Reshaping a minibinder against a DUF6429 protein

A phenylalanine at the end of a target helix sits in the middle of this site, with aliphatic side chains, other phenylalanines and a strand tryptophan around it. The target is a DUF6429 domain-containing protein from Pseudomonadaceae, and the binder is a 78-residue minibinder. All structures and outcomes here are computed predictions rather than measurements, and real binding may differ.

The target sequence is MDYDQARIEDAVLALLAVFSFDEGRVWKGFDFDVMDSLHSQGFISDPKSKSKSVWLTPEGIERGREIAERLFGSSPVDTV

The starting binder is QNAEEFEFEDFSEEEIEEMFEKGGPEALLEKIARMVRKALLIKRTLDPKDRKEALEKGQRQAIRMLRIMARMEKKAQQ

The two are predicted to dock like this:
């Protein structure tokens, strides 16, 4: 529960940052418990709103990008 | 045309479960990593107005795969 949940939350935040548009807007469509946890940690706007999207906070963008780099972001083609 | 470059492959739940059974969570994480690289390419390449639909589609597939991976991992720990 604890470590596996935290890994899932990290992975979700990474995906939100990667798939975000318009400087941090990203579609909802995830488990509410995960989205609520990310909101409580200060990474996204309140998922309870009626909007179909949330905003990543600046902290959420930075953290999500860092996680994405570590989990997924071996550069596949950044060579000369 | 480069349609495959900007589209995300749609896997059934059964196909995702089979990937997990054969290669564990690492196999699914590798597929998600390829989706992440494609999303970053979309953001570098497509005009902002064209990105929204493509990114929504990719997000949906990547999260679905992550959900199934988490479910399968929990089941395997029983």
């Amino acid at each position: 529960m604890d470590y596996d949940q935290a890994r899932i939350e990290d992975a979700v935040l990474a995906l939100l940052a990667v798939f975000s548009f318009d400087e941090g807007r990203v579609w909802k469509g995830f488990d509410f418990d995960v989205m609520d946890s990310l909101h409580s940690q200060g990474f996204i706007s309140d998922p309870k709103s009626k909007s179909k999207s949330v905003w990543l906070t600046p902290e959420g963008i930075e953290r999500g990008r860092e996680i994405a780099e570590r989990l997924f972001g071996s550069s596949p083609v950044d060579t000369v | 045309q480069n349609a495959e470059e900007f589209e995300f492959e749609d896997f059934s739940e059964e196909e995702i479960e089979e990937m997990f059974e054969k290669g564990g969570p690492e196999a699914l994480l590798e597929k998600i990593a390829r989706m992440v690289r494609k999303a970053l390419l979309i953001k570098r390449t497509l005009d902002p107005k064209d990105r929204k639909e493509a990114l929504e589609k990719g997000q949906r597939q990547a999260i679905r795969m992550l959900r199934i991976m988490a479910r399968m991992e929990k089941k395997a720990q029983q």

The binder's second helix lies against target Val18, Phe19 and Phe72, and its Lys43 hydrogen bonds to the target backbone. The third helix runs from target Trp27 past Phe19 and Leu15 to Ile8. Each mutant is made from the running best, initially this design, and compared with it. Replacements are always in the binder and are carried forward only when the mutant scores higher.

The first mutant puts glutamine in place of Arg37, a second-helix residue that grazes target Ser74. Predicted binding is essentially unchanged. The glutamine only brushes target Phe72, Gly73 and Ser75, which suggests a peripheral position.

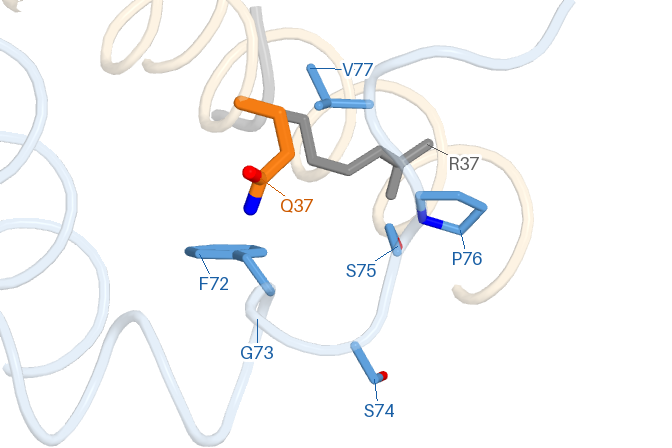
Glutamine (orange) in place of Arg37 (gray), near target Phe72, Ser74 and Ser75 (blue). These views use one predicted model apiece and draw its polar contacts as dashes; a bond that most other predictions lack is treated as absent in the text.

Next come methionine in place of Phe8, a loop residue resting on target Phe19, and valine in place of Ile32, which meets target Phe72 from the second helix. The pair scores below the running best. Val32 still reaches Phe72, but Met8 hardly meets Phe19, and the third helix loses a salt bridge to target Asp31 and packing against target Ile8. Either replacement could be thinning the hydrophobic cover.

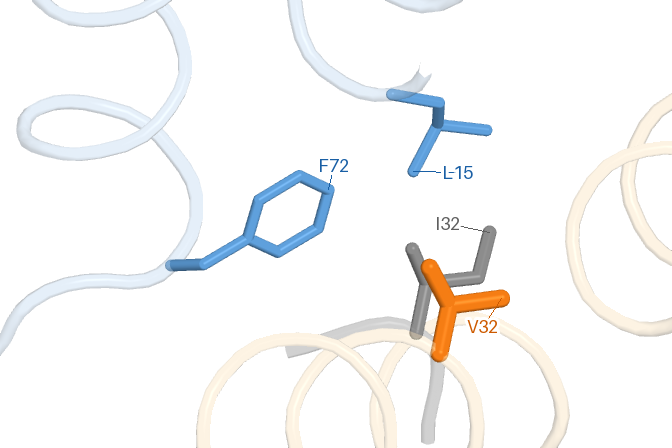
Valine in place of Ile32, with target Leu15 and Phe72.

On the third helix, lysine goes in place of Glu56, which lies against target Trp27, and methionine in place of Gln77, which has no stable contact. Predicted binding is improved, and both are carried forward. Lys56 stays on Trp27, while Met77 only skims target Asp4. A cation may suit the electron-rich indole better than a carboxylate does, though this mutant cannot separate the replacements.

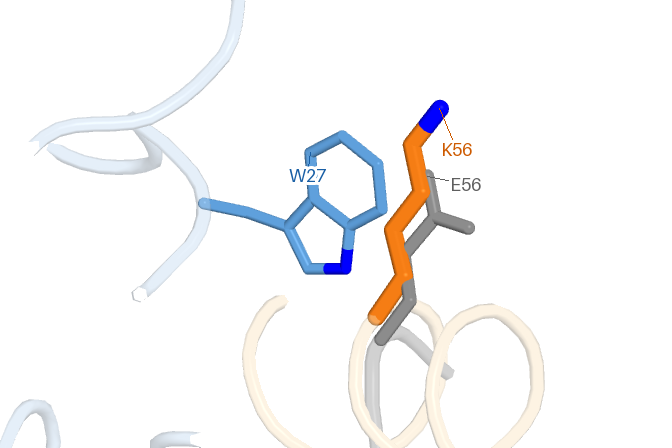
Lysine in place of Glu56, beside target Trp27.

Serine in place of Arg44 alters a second-helix position with no lasting hold on the target. The predicted effect is neutral. Serine finds no partner either, so the interface seems indifferent to this exchange.

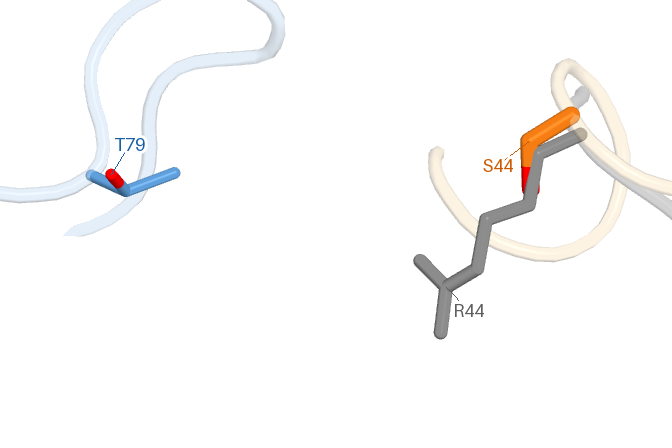
Serine in place of Arg44, with target Thr79.

Another mutant has leucine in place of Ile32, on target Phe72, methionine in place of Ala39, on target Phe19, and methionine in place of Gln59. That glutamine touches target Phe19 and Trp27 and hydrogen bonds to the Trp27 backbone. Predicted binding is greatly reduced, and the binder can no longer be placed reliably. Crowding at position 39 or loss of the glutamine's amide could be responsible.

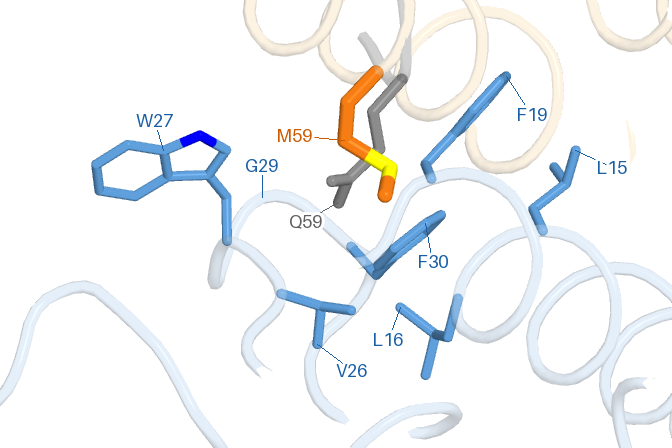
Methionine in place of Gln59, among target Phe19, Trp27 and Phe30.

Serine in place of Ala39 and glutamate in place of Leu55 change two neighbours of target Phe19, while arginine in place of Leu66 changes one of target Ala11. This mutant scores far below the running best. No dependable arrangement emerges, plausibly because burying polar and charged groups on a nonpolar surface costs them their hydration.

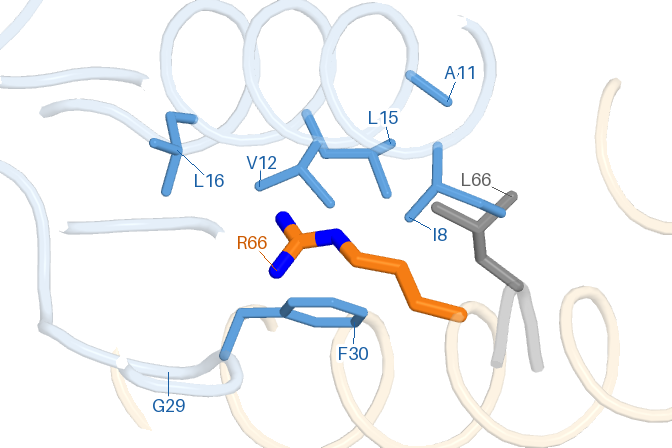
Arginine in place of Leu66, laid onto the earlier design's pose near target Ala11, Val12 and Leu15.

Valine in place of Ala39, histidine in place of Gly58 and asparagine in place of Gln59 all surround target Phe19, which the glycine only grazes. The predicted effect is strongly negative. With the binding mode uncertain, I can only suggest that branched valine crowds the ring, or that the shorter asparagine falls short of the target Trp27 backbone.

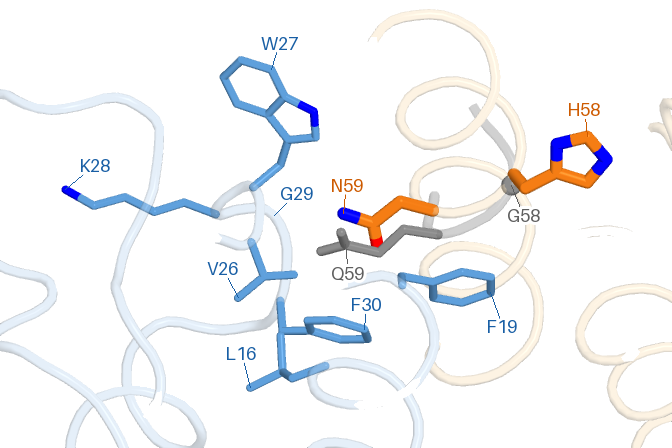
Asparagine in place of Gln59 and histidine in place of Gly58, near target Phe19 and Trp27.

Alanine goes in place of Lys43, which hydrogen bonds to the backbone of target Ala17, Val18 and Ser20, and arginine in place of Lys56, on target Trp27. Together they are predicted to impair binding severely. Arg56 keeps its contact, but Ala43 has none, and the packing around target Phe19 shifts from binder Phe8 to Val36 and Leu40. The lysine's ammonium group suits the free carbonyls at the end of a helix, so its loss is the likelier cause.

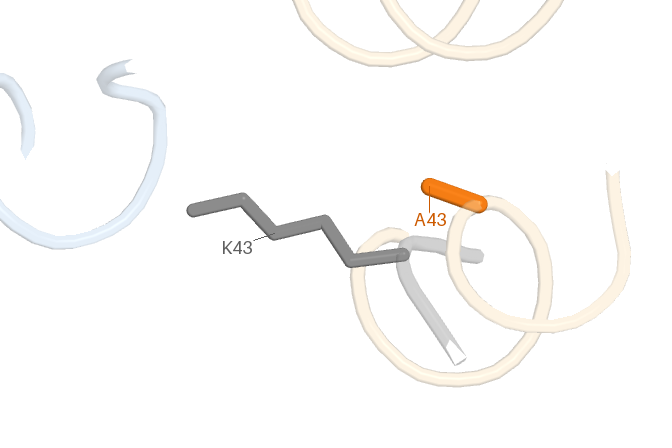
Alanine in place of Lys43, with the old binder laid onto the new pose.

Methionine in place of Leu29, valine in place of Met35 and tryptophan in place of Gly58 alter glancing contacts, the first with target Phe72 and the others with target Phe19. The mutant scores about level with the running best and is not kept. Met29 now lies against target Leu71 and Phe72, and Val35 and Trp58 against Phe19, but binder Phe8 loses that ring. The gains and the loss may cancel.

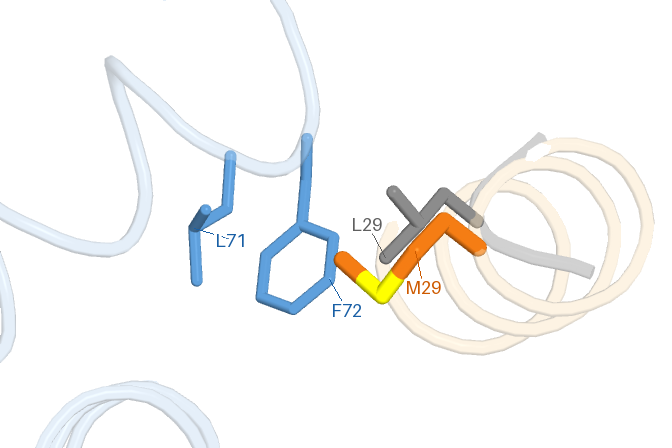
Methionine in place of Leu29, with target Leu71 and Phe72.

Arginine in place of Ala33 lengthens a second-helix side chain that sits on target Phe72. It is predicted to improve binding and joins the running best. The arginine keeps the Phe72 contact and adds a hydrogen bond to the backbone of target Leu71, so its long stem and polar tip probably both contribute.

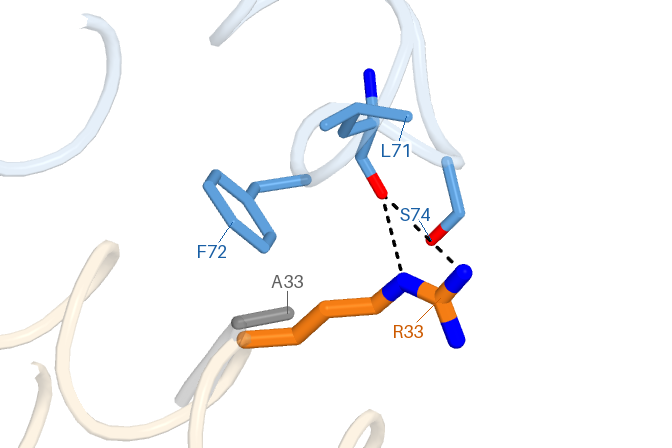
Arginine in place of Ala33, with target Leu71, Phe72 and Ser74.

Methionine in place of the backbone-binding Lys43 comes with valine in place of Arg44, which has no regular partner, and glutamate in place of Ala70, on target Ile8. Predicted binding is sharply reduced. Glu70 still meets Ile8, but Met43 merely brushes target Ser20, and binder Arg33 loses its hydrogen bond. Methionine approaches lysine's length without its hydrogen bond donor, which again points to the ammonium group, although Glu70 may share the blame.

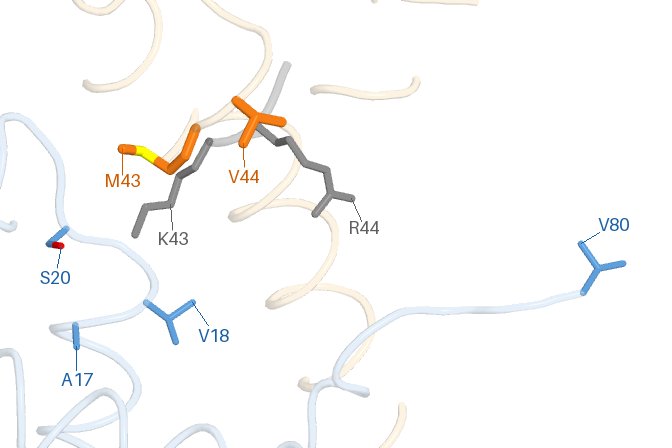
Methionine in place of Lys43 and valine in place of Arg44, near target Ala17, Val18 and Ser20.

Asparagine goes in place of Arg33, which holds target Leu71 and Phe72, along with lysine in place of Leu55 and glutamate in place of Gly58, both beside target Phe19. The result scores far below the running best, and no trustworthy complex is predicted. Charges around Phe19 are a plausible cause, and the lost arginine may add to it.

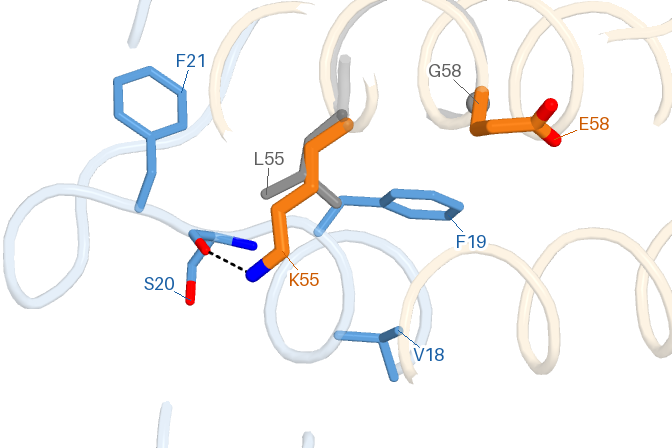
Lysine in place of Leu55 and glutamate in place of Gly58, near target Phe19 and Phe21.

Arginine in place of Leu40 and valine in place of Ile42 change second-helix residues with no persistent target contact. The predicted effect is negative. Arg40 forms a salt bridge with target Glu69, while binder Arg33 loses its bond to target Leu71. The new ion pair apparently fails to repay what is disturbed.

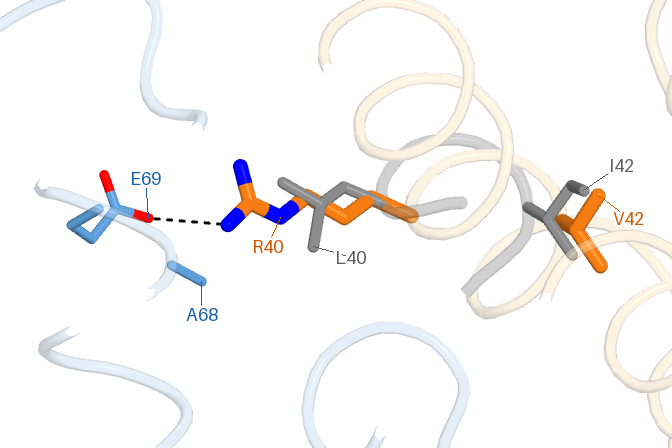
Arginine in place of Leu40 and valine in place of Ile42, with target Ala68 and Glu69.

The next mutant has phenylalanine in place of Ile32, glutamate in place of Leu55 and leucine in place of Ala70, which touch target Phe72, Phe19 and Ile8 respectively. It is predicted to impair binding greatly. Phe32 adds target Leu15 and Leu70 keeps Ile8, but Glu55 lies on target Phe21 instead of Phe19. Despite some new contacts, including a salt bridge to target Asp22, binder Arg33, Lys43 and Lys52 each lose a hydrogen bond. A charge at position 55 is again a suspect, though not an isolated one.

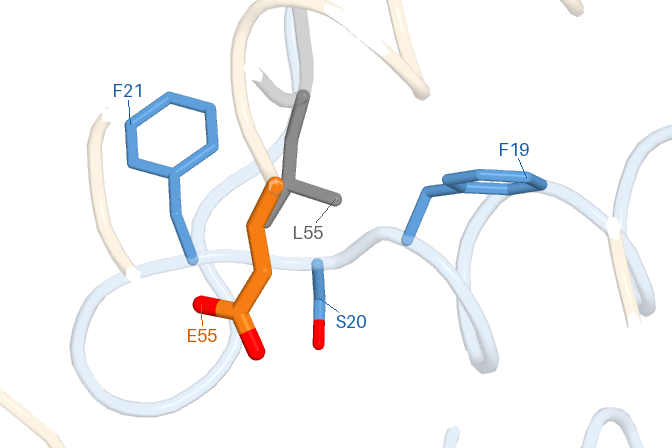
Glutamate in place of Leu55, with target Phe19, Ser20 and Phe21.

Along the third helix, valine goes in place of Leu66, which covers target Ala11, Val12 and Leu15. With it come methionine in place of Arg67, salt-bridged to target Asp31, and phenylalanine in place of Met69, on target Tyr3. This mutant scores above the running best, and all three are kept. Val66 retains Ala11 and Leu15, Met67 lies against target Ile8 and Asp31, Phe69 has no stable contact, and binder Lys43 gains a hydrogen bond to target Ser20. Nonpolar packing may serve better here than the salt bridge, but no single replacement can be credited.

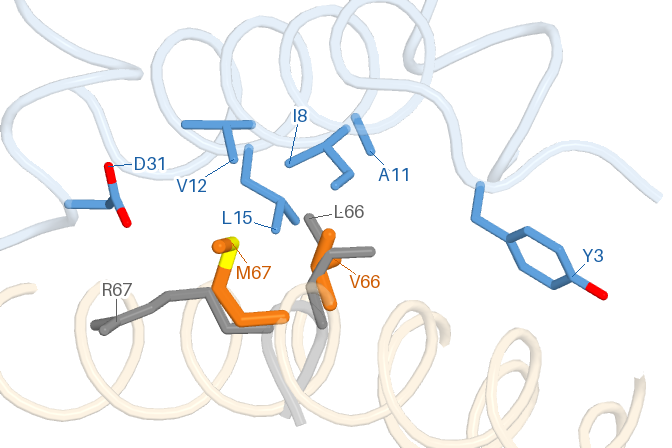
Valine in place of Leu66 and methionine in place of Arg67, near target Ile8, Ala11, Leu15 and Asp31.

Tyrosine in place of Gln59, the partner of the target Trp27 backbone, is paired with isoleucine in place of Ala62, on target Leu15 and Phe19. Predicted binding is reduced. Tyr59 keeps the hydrogen bond and spreads onto target Leu16, Val26, Lys28 and Phe30, and Ile62 keeps the alanine's partners. However, binder Ile63 leaves target Val12 and Leu15, and binder Lys52 loses its backbone hydrogen bond with Trp27. The added bulk probably displaces the helix.

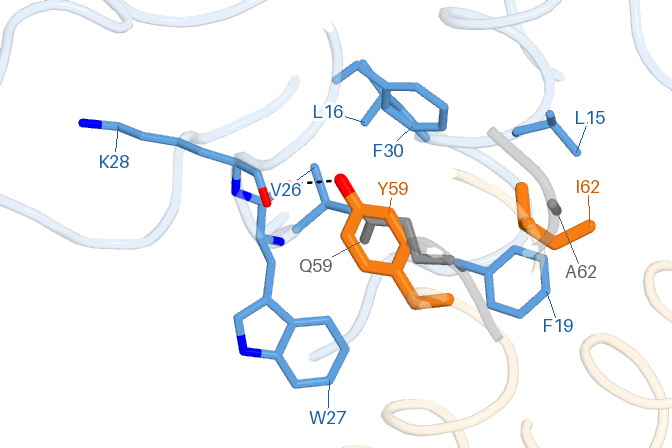
Tyrosine in place of Gln59 and isoleucine in place of Ala62, near target Leu15, Phe19 and Trp27.

Asparagine in place of Met77 changes a residue near the binder's C terminus with no consistent target contact. Predicted binding is about the same, so methionine stays. Asparagine is equally unengaged, which hints that the earlier gain owed more to Lys56 than to Met77.

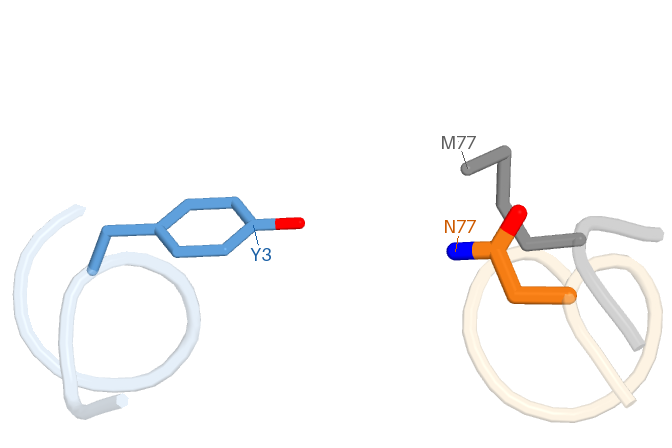
Asparagine in place of Met77, with target Tyr3.

Arginine in place of Val36 alters a second-helix contact with target Val18 and Phe72. The mutant scores below the running best. Arg36 keeps Val18 and pairs with target Glu69, but gives up Phe72, and binder Lys43 loses a hydrogen bond to target Ser20. Compact hydrophobic packing seems worth more here than an ion pair.

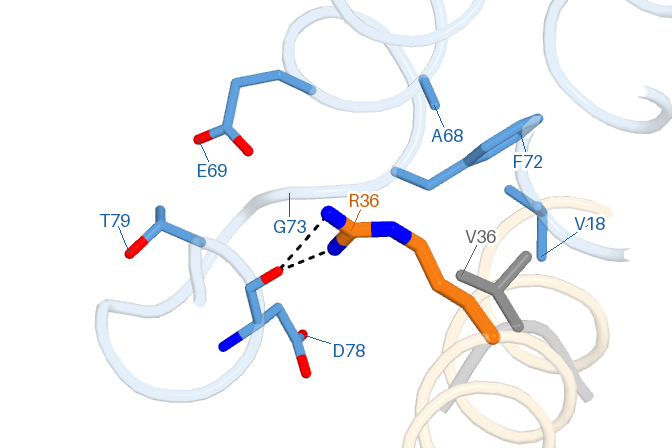
Arginine in place of Val36, near target Val18, Glu69 and Phe72.

The best design overall carries Arg33, Lys56, Val66, Met67, Phe69 and Met77. It scores far above the starting binder, and its interface is predicted with confidence.

Its sequence is QNAEEFEFEDFSEEEIEEMFEKGGPEALLEKIRRMVRKALLIKRTLDPKDRKEALKKGQRQAIRMVMIFARMEKKAMQ

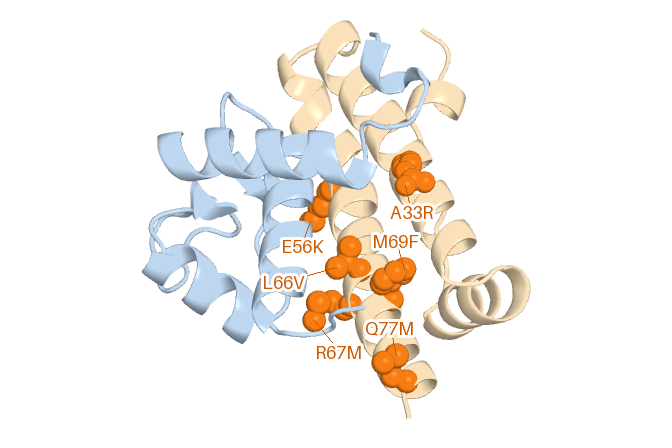
The final complex, with the target pale blue, the binder pale orange and the side chains that differ from the start as orange spheres.

The predictions favor a binder that surrounds target Phe19 with uncharged side chains: aromatic Phe8, aliphatic Leu55, and small Ala39 and Ala62. Binder Ile32 and Val36 cover target Phe72, while binder Ile63, Val66, Met67 and Ala70 follow the nonpolar stretch from target Leu15 to Ile8. The favored polar residues mostly reach the target backbone, Lys43 at the helix end and Gln59 at target Trp27, with binder Lys56 against that tryptophan. Arginine at position 33 is the only replacement shown to improve predicted binding alone, although in the final model it retains its packing on target Phe72 without the bond to Leu71.

The predictions disfavor mutants that remove Lys43, put a charge at position 55, enlarge Ala39 or replace Gln59, with the caution that each of these came with other replacements. They also disfavor reaching for target Glu69 with arginine at the expense of existing contacts. Extra contacts do not reliably improve predicted binding, and the favored designs keep a snug hydrophobic fit with Lys43 and Gln59 anchored to the target backbone.